Researcher: The target is a bacterial plasmid stabilization system protein: MDYKIIWSPEALEDIDAIGEYIARDSAFYAESTVNKIYETPQSLIHFPKSGRVVPEIGDAAIRELYVFQYRLIYEIKGKEIYILTVIHGKRLLDKDQI

The starting nanobody, numbered sequentially along its chain, is: QVQLVETGGGLVQTGGSLRLSCKASGRTDDITYVGWFRQAPGKERDFVAKILWMIGFATYADSVKGRFTISRDNASNMVYLLMNNLKPEDTAVYYCAASLKLSDFSYDPDEFDYWGQGTQVTVSS

In silico complex, binder last:
């Protein structure tokens, strides 16, 4: 049975901001990065637990995929996968943010 | 499955502005990019701008960067092209197009699956 991907408004804004930042130097790299971040969670439809549990949170439902140097943070709720935020890999996720 | 209808074309003087609109209808859930192309007489269709439908990230041809702005309103299924500081070389039929797939850095018209009828933009000297 397949899960459903749901993008939060914050995650969409994060991807756009990442793309705009990269585009200052390379339109090609910006578009390639944005496309990859946007398409990567499709695998979660079949493999929702394939992402690593976010170590600073420790909740089995709050997981991450790495896409380049970015962390795509998601939550499994029933048959739905909520993409919560996309942050730089050096940034720690605060429990109060989710 | 997807229908695209352009509006907003017309005659404008050099240095003027014009806003094109594209209404998407039908099965819009599968759209990845919506873009604008233009075709001058005797020329091929050239990429102008595209926007990633869900996110709003926009990409522009070098010839229009800084003068044109693409935007979208997903609640109304609209994509806009605001064209400022228009030049005679911007004269063309402008087409709205939609893609169902993500292609890395593709400006190729063949990567777009649905097309509008086009709207004429004429920039006079």
């Amino acid at each position: 049975m397949d899960y459903k991907i749901i993008w939060s408004p914050e995650a969409l804004e994060d991807i756009d901001a990442i793309g705009e930042y990269i585009a200052r130097d390379s339109a090609f790299y910006a578009e390639s990065t944005v496309n990859k971040i946007y398409e990567t969670p499709q695998s979660l439809i079949h493999f929702p637990k394939s992402g690593r549990v976010v170590p600073e949170i420790g909740d089995a439902a709050i997981r991450e995929l790495y896409v380049f140097q970015y962390r795509l943070i998601y939550e499994i709720k029933g048959k739905e996968i909520y993409i919560l935020t996309v942050i730089h890999g050096k940034r720690l996720l605060d429990k109060d943010q989710i | 499955q997807v229908q695209l209808v352009e509006t907003g074309g017309g005659l404008v003087q050099t240095g003027g502005s014009l806003r094109l609109s594209c209404k998407a209808s039908g099965r819009t859930d599968d759209i990845t990019y919506v873009g604008w192309f233009r075709q001058a007489p005797g020329k091929e269709r050239d990429f102008v701008a595209k926007i990633l439908w869900m996110i709003g990230f926009a990409t522009y041809a070098d010839s229009v960067k800084g003068r044109f702005t693409i935007s979208r309103d997903n609640a109304s299924n609209m994509v806009y092209l605001l064209m400022n500081n228009l030049k005679p070389e911007d004269t063309a039929v402008y087409y709205c197009a939609a893609s169902l797939k993500l292609s890395d850095f593709s400006y190729d018209p063949d990567e777009f699956d649905y097309w509008g009828q086009g709207t004429q933009v004429t920039v006079s000297s």

Modeller: All the structures and binding outcomes here are computed predictions, not measurements.

Researcher: Would the G56R/F57V/L102A mutant outcompete the starting nanobody for the target?

Modeller: No, it is predicted to lose badly. In the starting binder, CDR2's F57 lies against target G19, A30, E31 and V34, G56 grazes target D16, and CDR3's L102 rests on target N35. The mutant cannot be placed reliably. Shrinking two hydrophobic side chains probably costs packing, though the new arginine may contribute too.

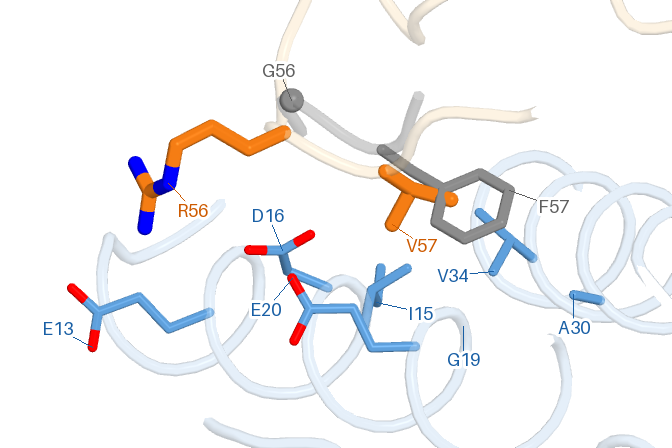
F57V and G56R near target D16, G19, A30 and V34, with old side chains gray, new ones orange and target residues blue. Here and below, any dashes link polar atoms that lie close in one sampled model; the text follows the consensus of the predictions, so the two can differ.

Researcher: What's the verdict on Y33S/L102G?

Modeller: Unfavourable, with weaker predicted binding. Both original residues lean on target N35, and Y33, in CDR1, also hydrogen-bonds to it. No dependable pose emerges, but serine and glycine are presumably too small to cover that asparagine in the same way.

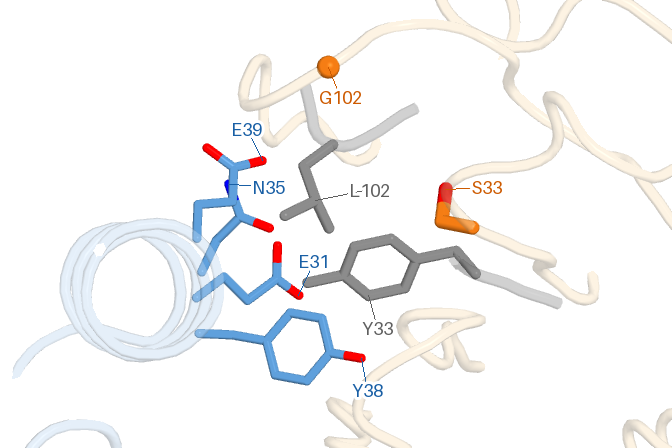
Y33S and L102G with target E31, N35, Y38 and E39.

Researcher: Is Y33D/F57R harmful or helpful?

Modeller: Very harmful, the prediction suggests. Charged groups replace the aromatic rings that meet target N35 and the patch around target G19 and V34. Burying charge there could be costly, but the mutant's placement is uncertain and neither mutation is isolated.

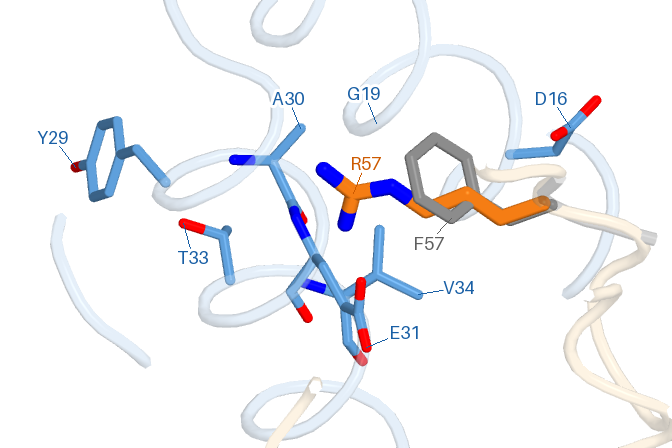
F57R, laid onto the earlier design's pose, with target G19, A30, E31 and V34.

Researcher: How would I55L/G56Y/L102F change the binder's engagement with the target?

Modeller: It weakens the modelled engagement. Binder I55, in CDR2, sits against target I15, D16 and Y38. Leucine branches differently, while the other mutations add rings near target D16 and N35. Crowding is possible, though there is no trustworthy pose to confirm it.

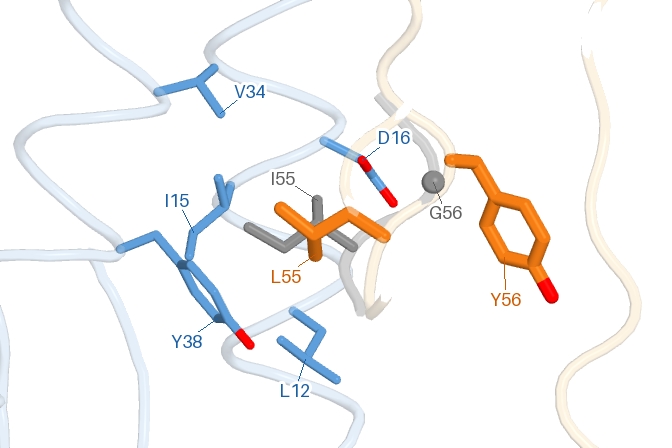
I55L and G56Y with target I15, D16 and Y38.

Researcher: Any binding penalty from K50E/F105S?

Modeller: Yes, a large predicted penalty, so the starting design remains the incumbent. CDR2's K50 forms a salt bridge with target E31. CDR3's F105 covers target A27, F28 and E31, with a backbone hydrogen bond to the last. The new arrangement is unclear. Glutamate would plausibly repel target E31, but the loss of the ring isn't separated from that here.

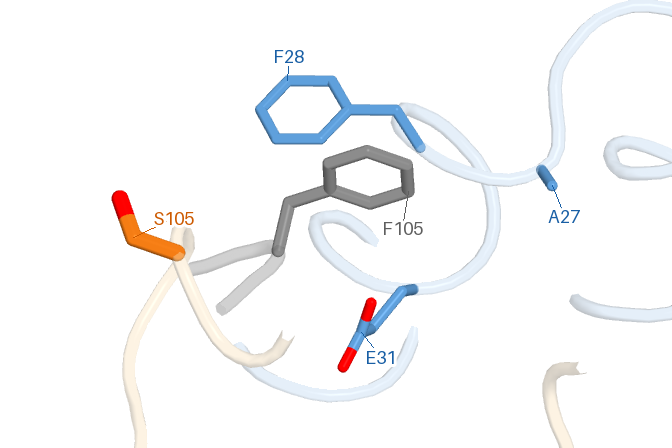
F105S with target A27, F28 and E31.

Researcher: Would L52M/S103T outcompete the incumbent?

Modeller: Yes, it is expected to, and both mutations carry forward. CDR2's L52 only brushes target V34 and N35, whereas the longer, flexible methionine settles against target V34 and Y38. In CDR3, position 103 goes from marginal contact to a backbone hydrogen bond with target N35. Either gain could outweigh binder Y33's lost packing on that residue.

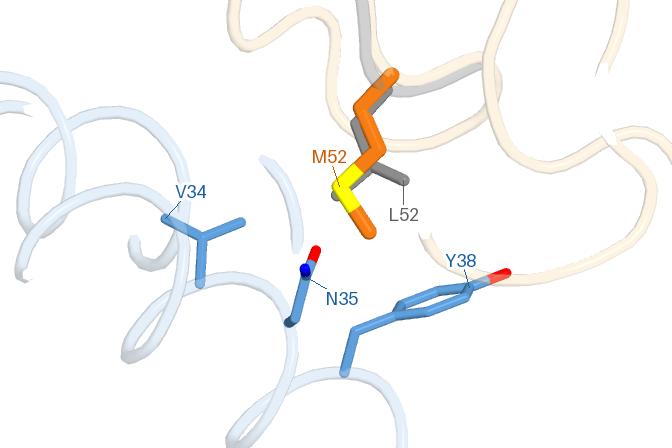
L52M with target V34, N35 and Y38.

Researcher: What's the verdict on I55V?

Modeller: Highly favourable: predicted binding improves greatly, and this mutant becomes the incumbent. Valine keeps isoleucine's contacts with target I15, D16 and Y38 despite being a carbon smaller. Meanwhile binder Y33 regains its packing on target N35, and binder M54 reaches target L12. Perhaps the trimmed side chain lets the surrounding loops seat more snugly against the helices.

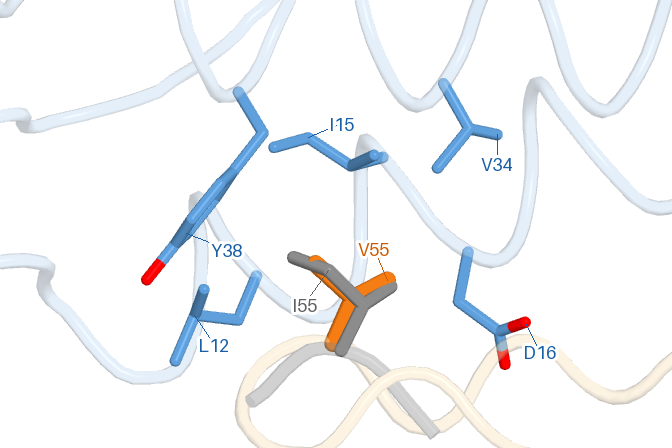
I55V with target L12, I15, D16 and Y38.

Researcher: Is D104Y harmful or helpful?

Modeller: Neither, according to the prediction, so D104 stays. This CDR3 aspartate hardly meets target E31. Tyrosine lies against target N35 and hydrogen-bonds to target E39, but binder L102 loses contact with target Y38. The gains and the loss may simply cancel.

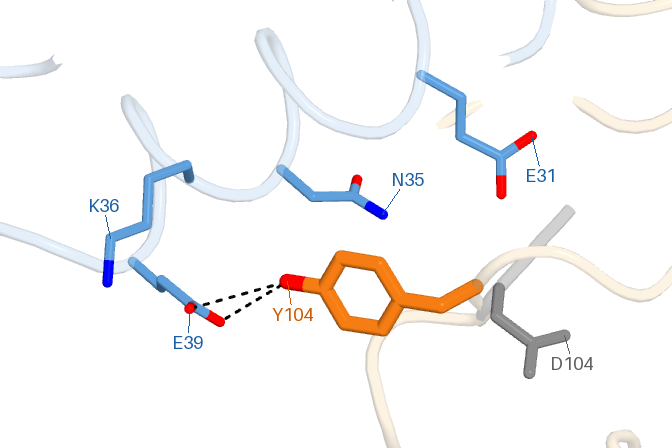
D104Y with target E31, N35 and E39.

Researcher: How would M52W change engagement?

Modeller: It sharply weakens predicted engagement. Methionine touches target V34 and Y38; tryptophan gives up Y38 and contacts target E31, V34 and N35, hydrogen-bonding to the last. Binder F57 gains target A23, but binder Y33 and F105 lose their packing on target N35 and A27, respectively. The bulky ring seems to make its contacts at its neighbours' expense.

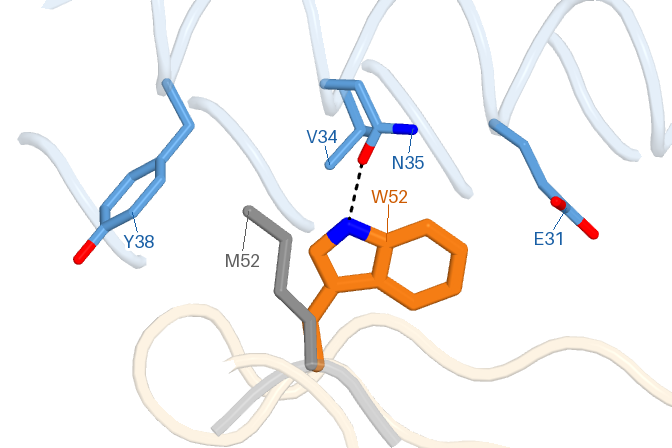
M52W with target E31, V34, N35 and Y38.

Researcher: Any binding penalty from L102Y/F105W?

Modeller: Yes, a penalty is predicted. Tyrosine meets target N35, Y38 and E39, just as the incumbent's leucine does. Tryptophan keeps target F28 but drops A27 and E31, and binder M54 loses target L12. The extra bulk brings no new partners, though which mutation is responsible is unresolved.

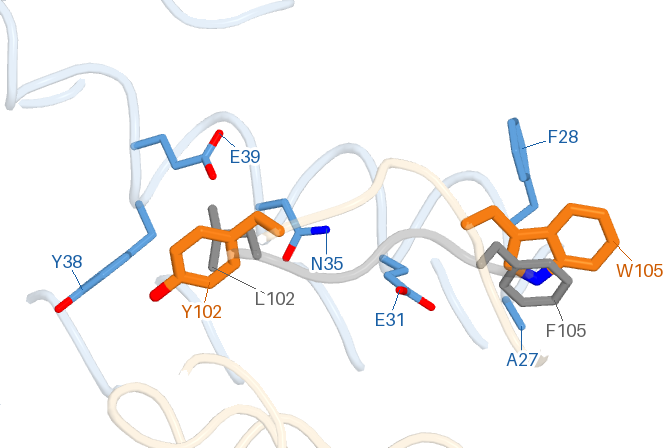
L102Y and F105W with target F28, N35, Y38 and E39.

Researcher: Would F105V outcompete the incumbent?

Modeller: Plausibly not; they are modelled as evenly matched, and F105 is retained. Valine still touches target F28 and E31, trading target A27 for S32. An aromatic ring appears unnecessary at this position.

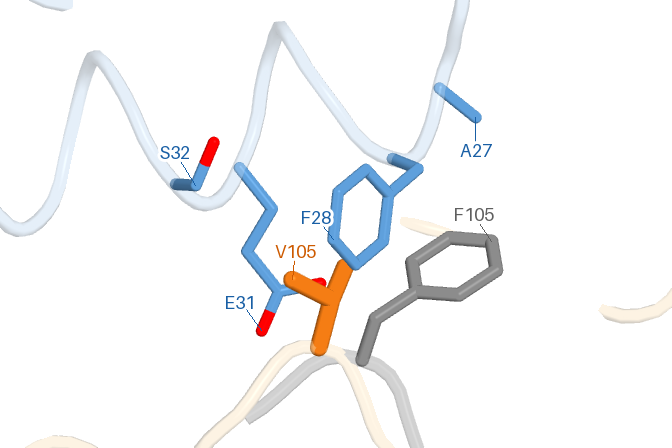
F105V with target A27, F28, E31 and S32.

Researcher: What's the verdict on D104G?

Modeller: Neutral. Predicted binding is about the same, and the incumbent stands. Aspartate skims target E31, and glycine skims target E31 and N35. Since neither tyrosine nor glycine shifts the outcome, this side chain probably contributes little.

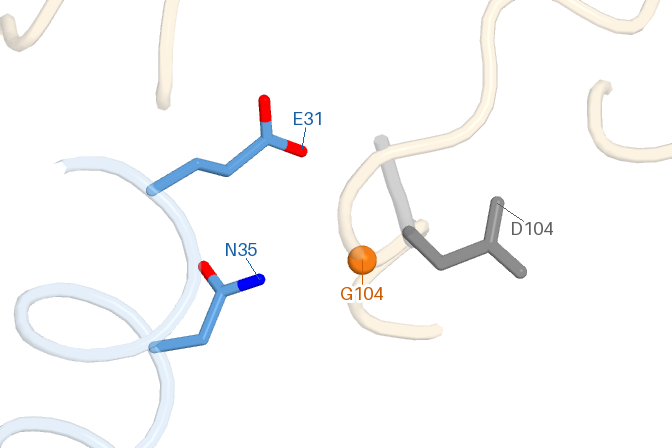
D104G with target E31 and N35.

Researcher: Is M54L harmful or helpful?

Modeller: Neither, as modelled, so M54 remains. At this CDR2 position, methionine and leucine both rest against target L12 and Y38. That nonpolar surface seems to accept either medium-sized hydrophobic side chain.

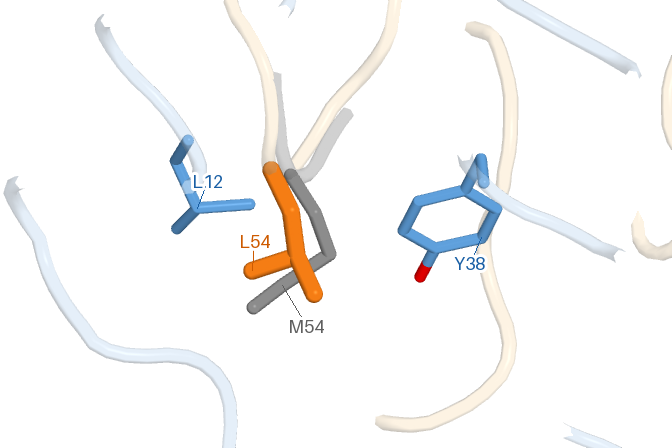
M54L with target L12 and Y38.

Researcher: How would T32V/W53R/D110E change engagement?

Modeller: It strengthens predicted engagement, and all three mutations join the incumbent. They lie in CDR1, CDR2 and CDR3, respectively, and none makes lasting contact with the target before or after. Binder M52 even loses target V34, and binder L102 loses target Y38. The contacts don't explain this gain, and no single mutation can be credited.

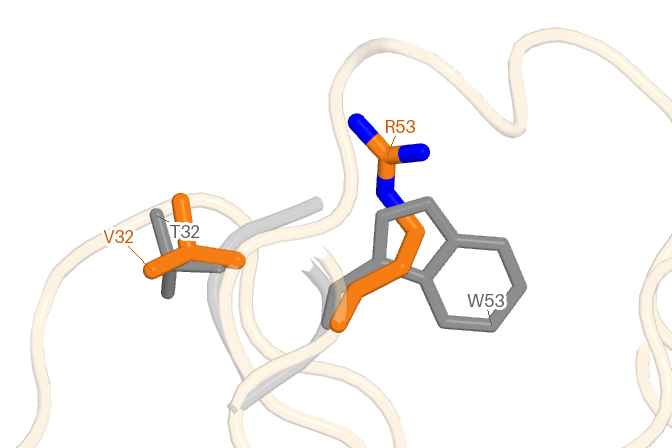
T32V and W53R, with no target residue near enough to be drawn.

Researcher: Any binding penalty from Y33R?

Modeller: Yes, there is a computed penalty. Arginine keeps a hydrogen bond to target N35 and adds a salt bridge to target E31, while binder M52 regains target V34. However, the tyrosine ring's packing on target N35 is gone. With binder K50 already pairing with target E31, another positive charge may not repay that loss.

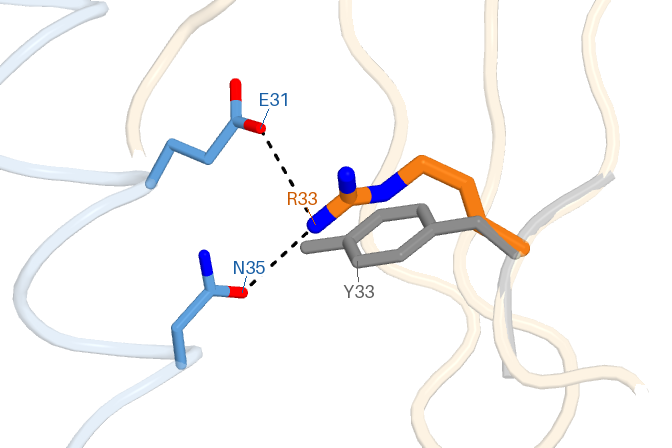
Y33R with target E31 and N35.

Researcher: Would F105G outcompete the incumbent?

Modeller: Plausibly not; the prediction puts them level, so F105 stays. Phenylalanine lies on target F28 and E31, while glycine scarcely reaches E31. Binder T103 gains a hydrogen bond to that glutamate, which may compensate. As with valine, the ring looks dispensable.

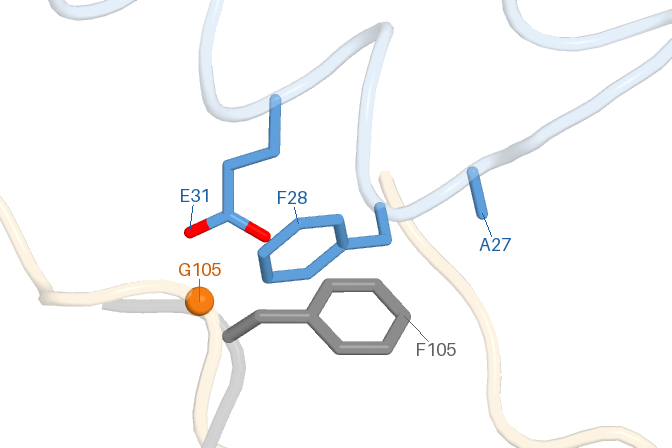
F105G with target A27, F28 and E31.

Researcher: What's the verdict on F57N?

Modeller: Strongly unfavourable, with much weaker predicted binding. Phenylalanine spans target G19, E20, A30, E31 and V34. Asparagine keeps only V34, and binder Y33 loses its packing on target N35. The target's small glycine and alanine probably leave a hollow that a broad ring fills and a short polar amide cannot. That also fits the heavy losses in the mutants containing F57V and F57R.

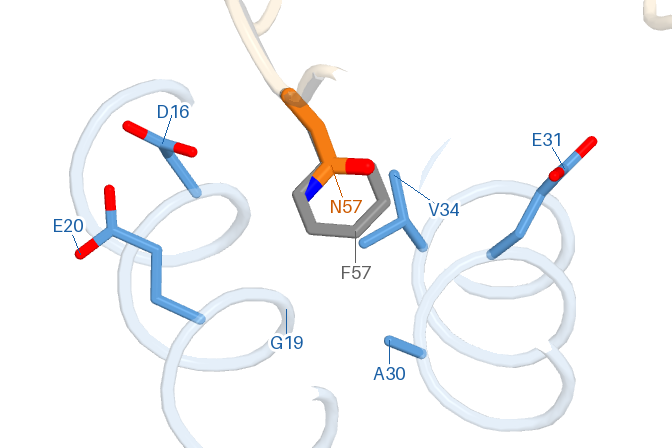
F57N with target G19, E20, A30, E31 and V34.

Researcher: Is M52F/R53W harmful or helpful?

Modeller: Harmful, by the prediction. Phenylalanine keeps methionine's contact with target Y38 and adds target V34, but binder V55 comes away from Y38. Position 53, back to tryptophan, still has no steady partner on the target. A rigid ring at 52 may disturb its neighbours, as M52W suggests, though the reversion could also matter.

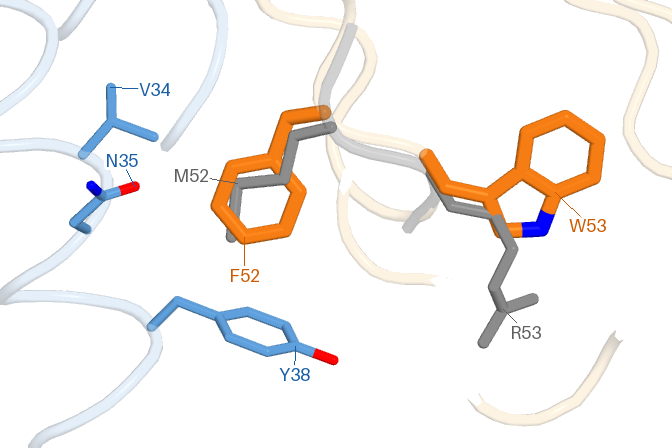
M52F and R53W with target V34, N35 and Y38.

Researcher: Any binding penalty from L102Q?

Modeller: Yes, a severe one is predicted. Leucine lies across target N35 and E39, whereas glutamine keeps only N35. Although those target residues are polar, their carbon atoms offer a packing surface. Leucine may suit it better than an amide, which must shed water and gains no hydrogen bond to the target in return.

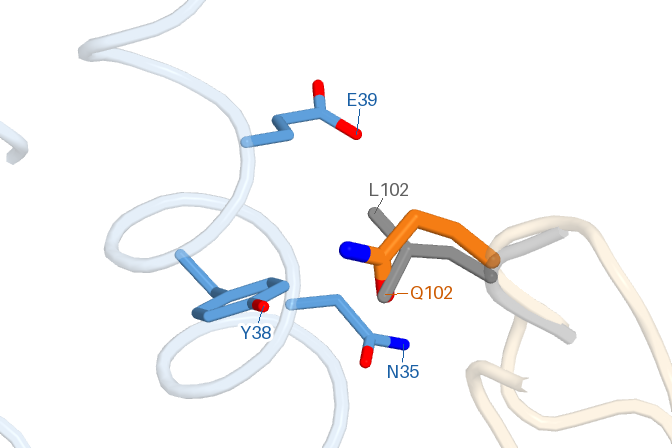
L102Q with target N35, Y38 and E39.

Researcher: Which design comes out best overall?

Modeller: The one carrying T32V/L52M/W53R/I55V/S103T/D110E. It is predicted to bind far better than the start, with a confidently modelled interface. Its sequence is: QVQLVETGGGLVQTGGSLRLSCKASGRTDDIVYVGWFRQAPGKERDFVAKIMRMVGFATYADSVKGRFTISRDNASNMVYLLMNNLKPEDTAVYYCAASLKLTDFSYDPEEFDYWGQGTQVTVSS

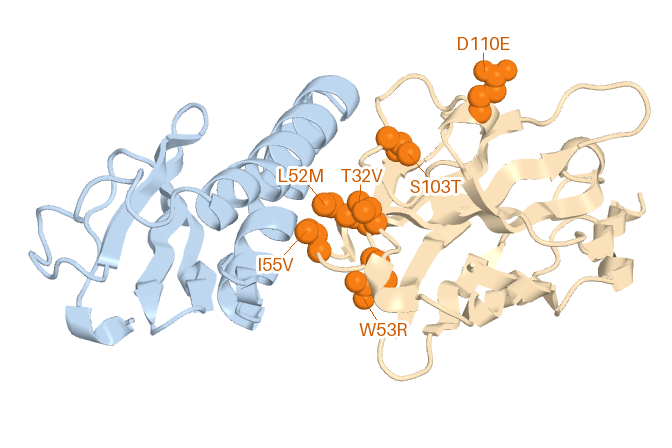
The final complex, with the target pale blue, the binder pale orange and the side chains that differ from the start as orange spheres.

Researcher: So what does this target want from a binder?

Modeller: The predictions favour closely fitted hydrophobic side chains against its helices, supported by a few polar bonds. On the binder, that means phenylalanine at 57 over target G19, A30 and V34, leucine at 102 across target N35 and E39, and tyrosine at 33 both touching and hydrogen-bonding to target N35. The best design also keeps binder K50 paired with target E31 and has a backbone hydrogen bond from binder T103 to target N35, though neither position is varied alone.

Around target Y38, they favour modest size on the binder: valine over isoleucine at 55, flexible methionine at 52, and methionine or leucine at 54. Binder position 104 tolerates tyrosine or glycine, and 105 tolerates valine or glycine. Binder V32, R53 and E110 are favoured as a group, for reasons the contacts don't reveal.

They disfavour removing the ring at 57, or putting glutamine at 102, arginine at 33 or tryptophan at 52, and probably reversing the charge at 50. An added hydrogen bond or salt bridge is not expected to help here when it comes at the cost of existing packing.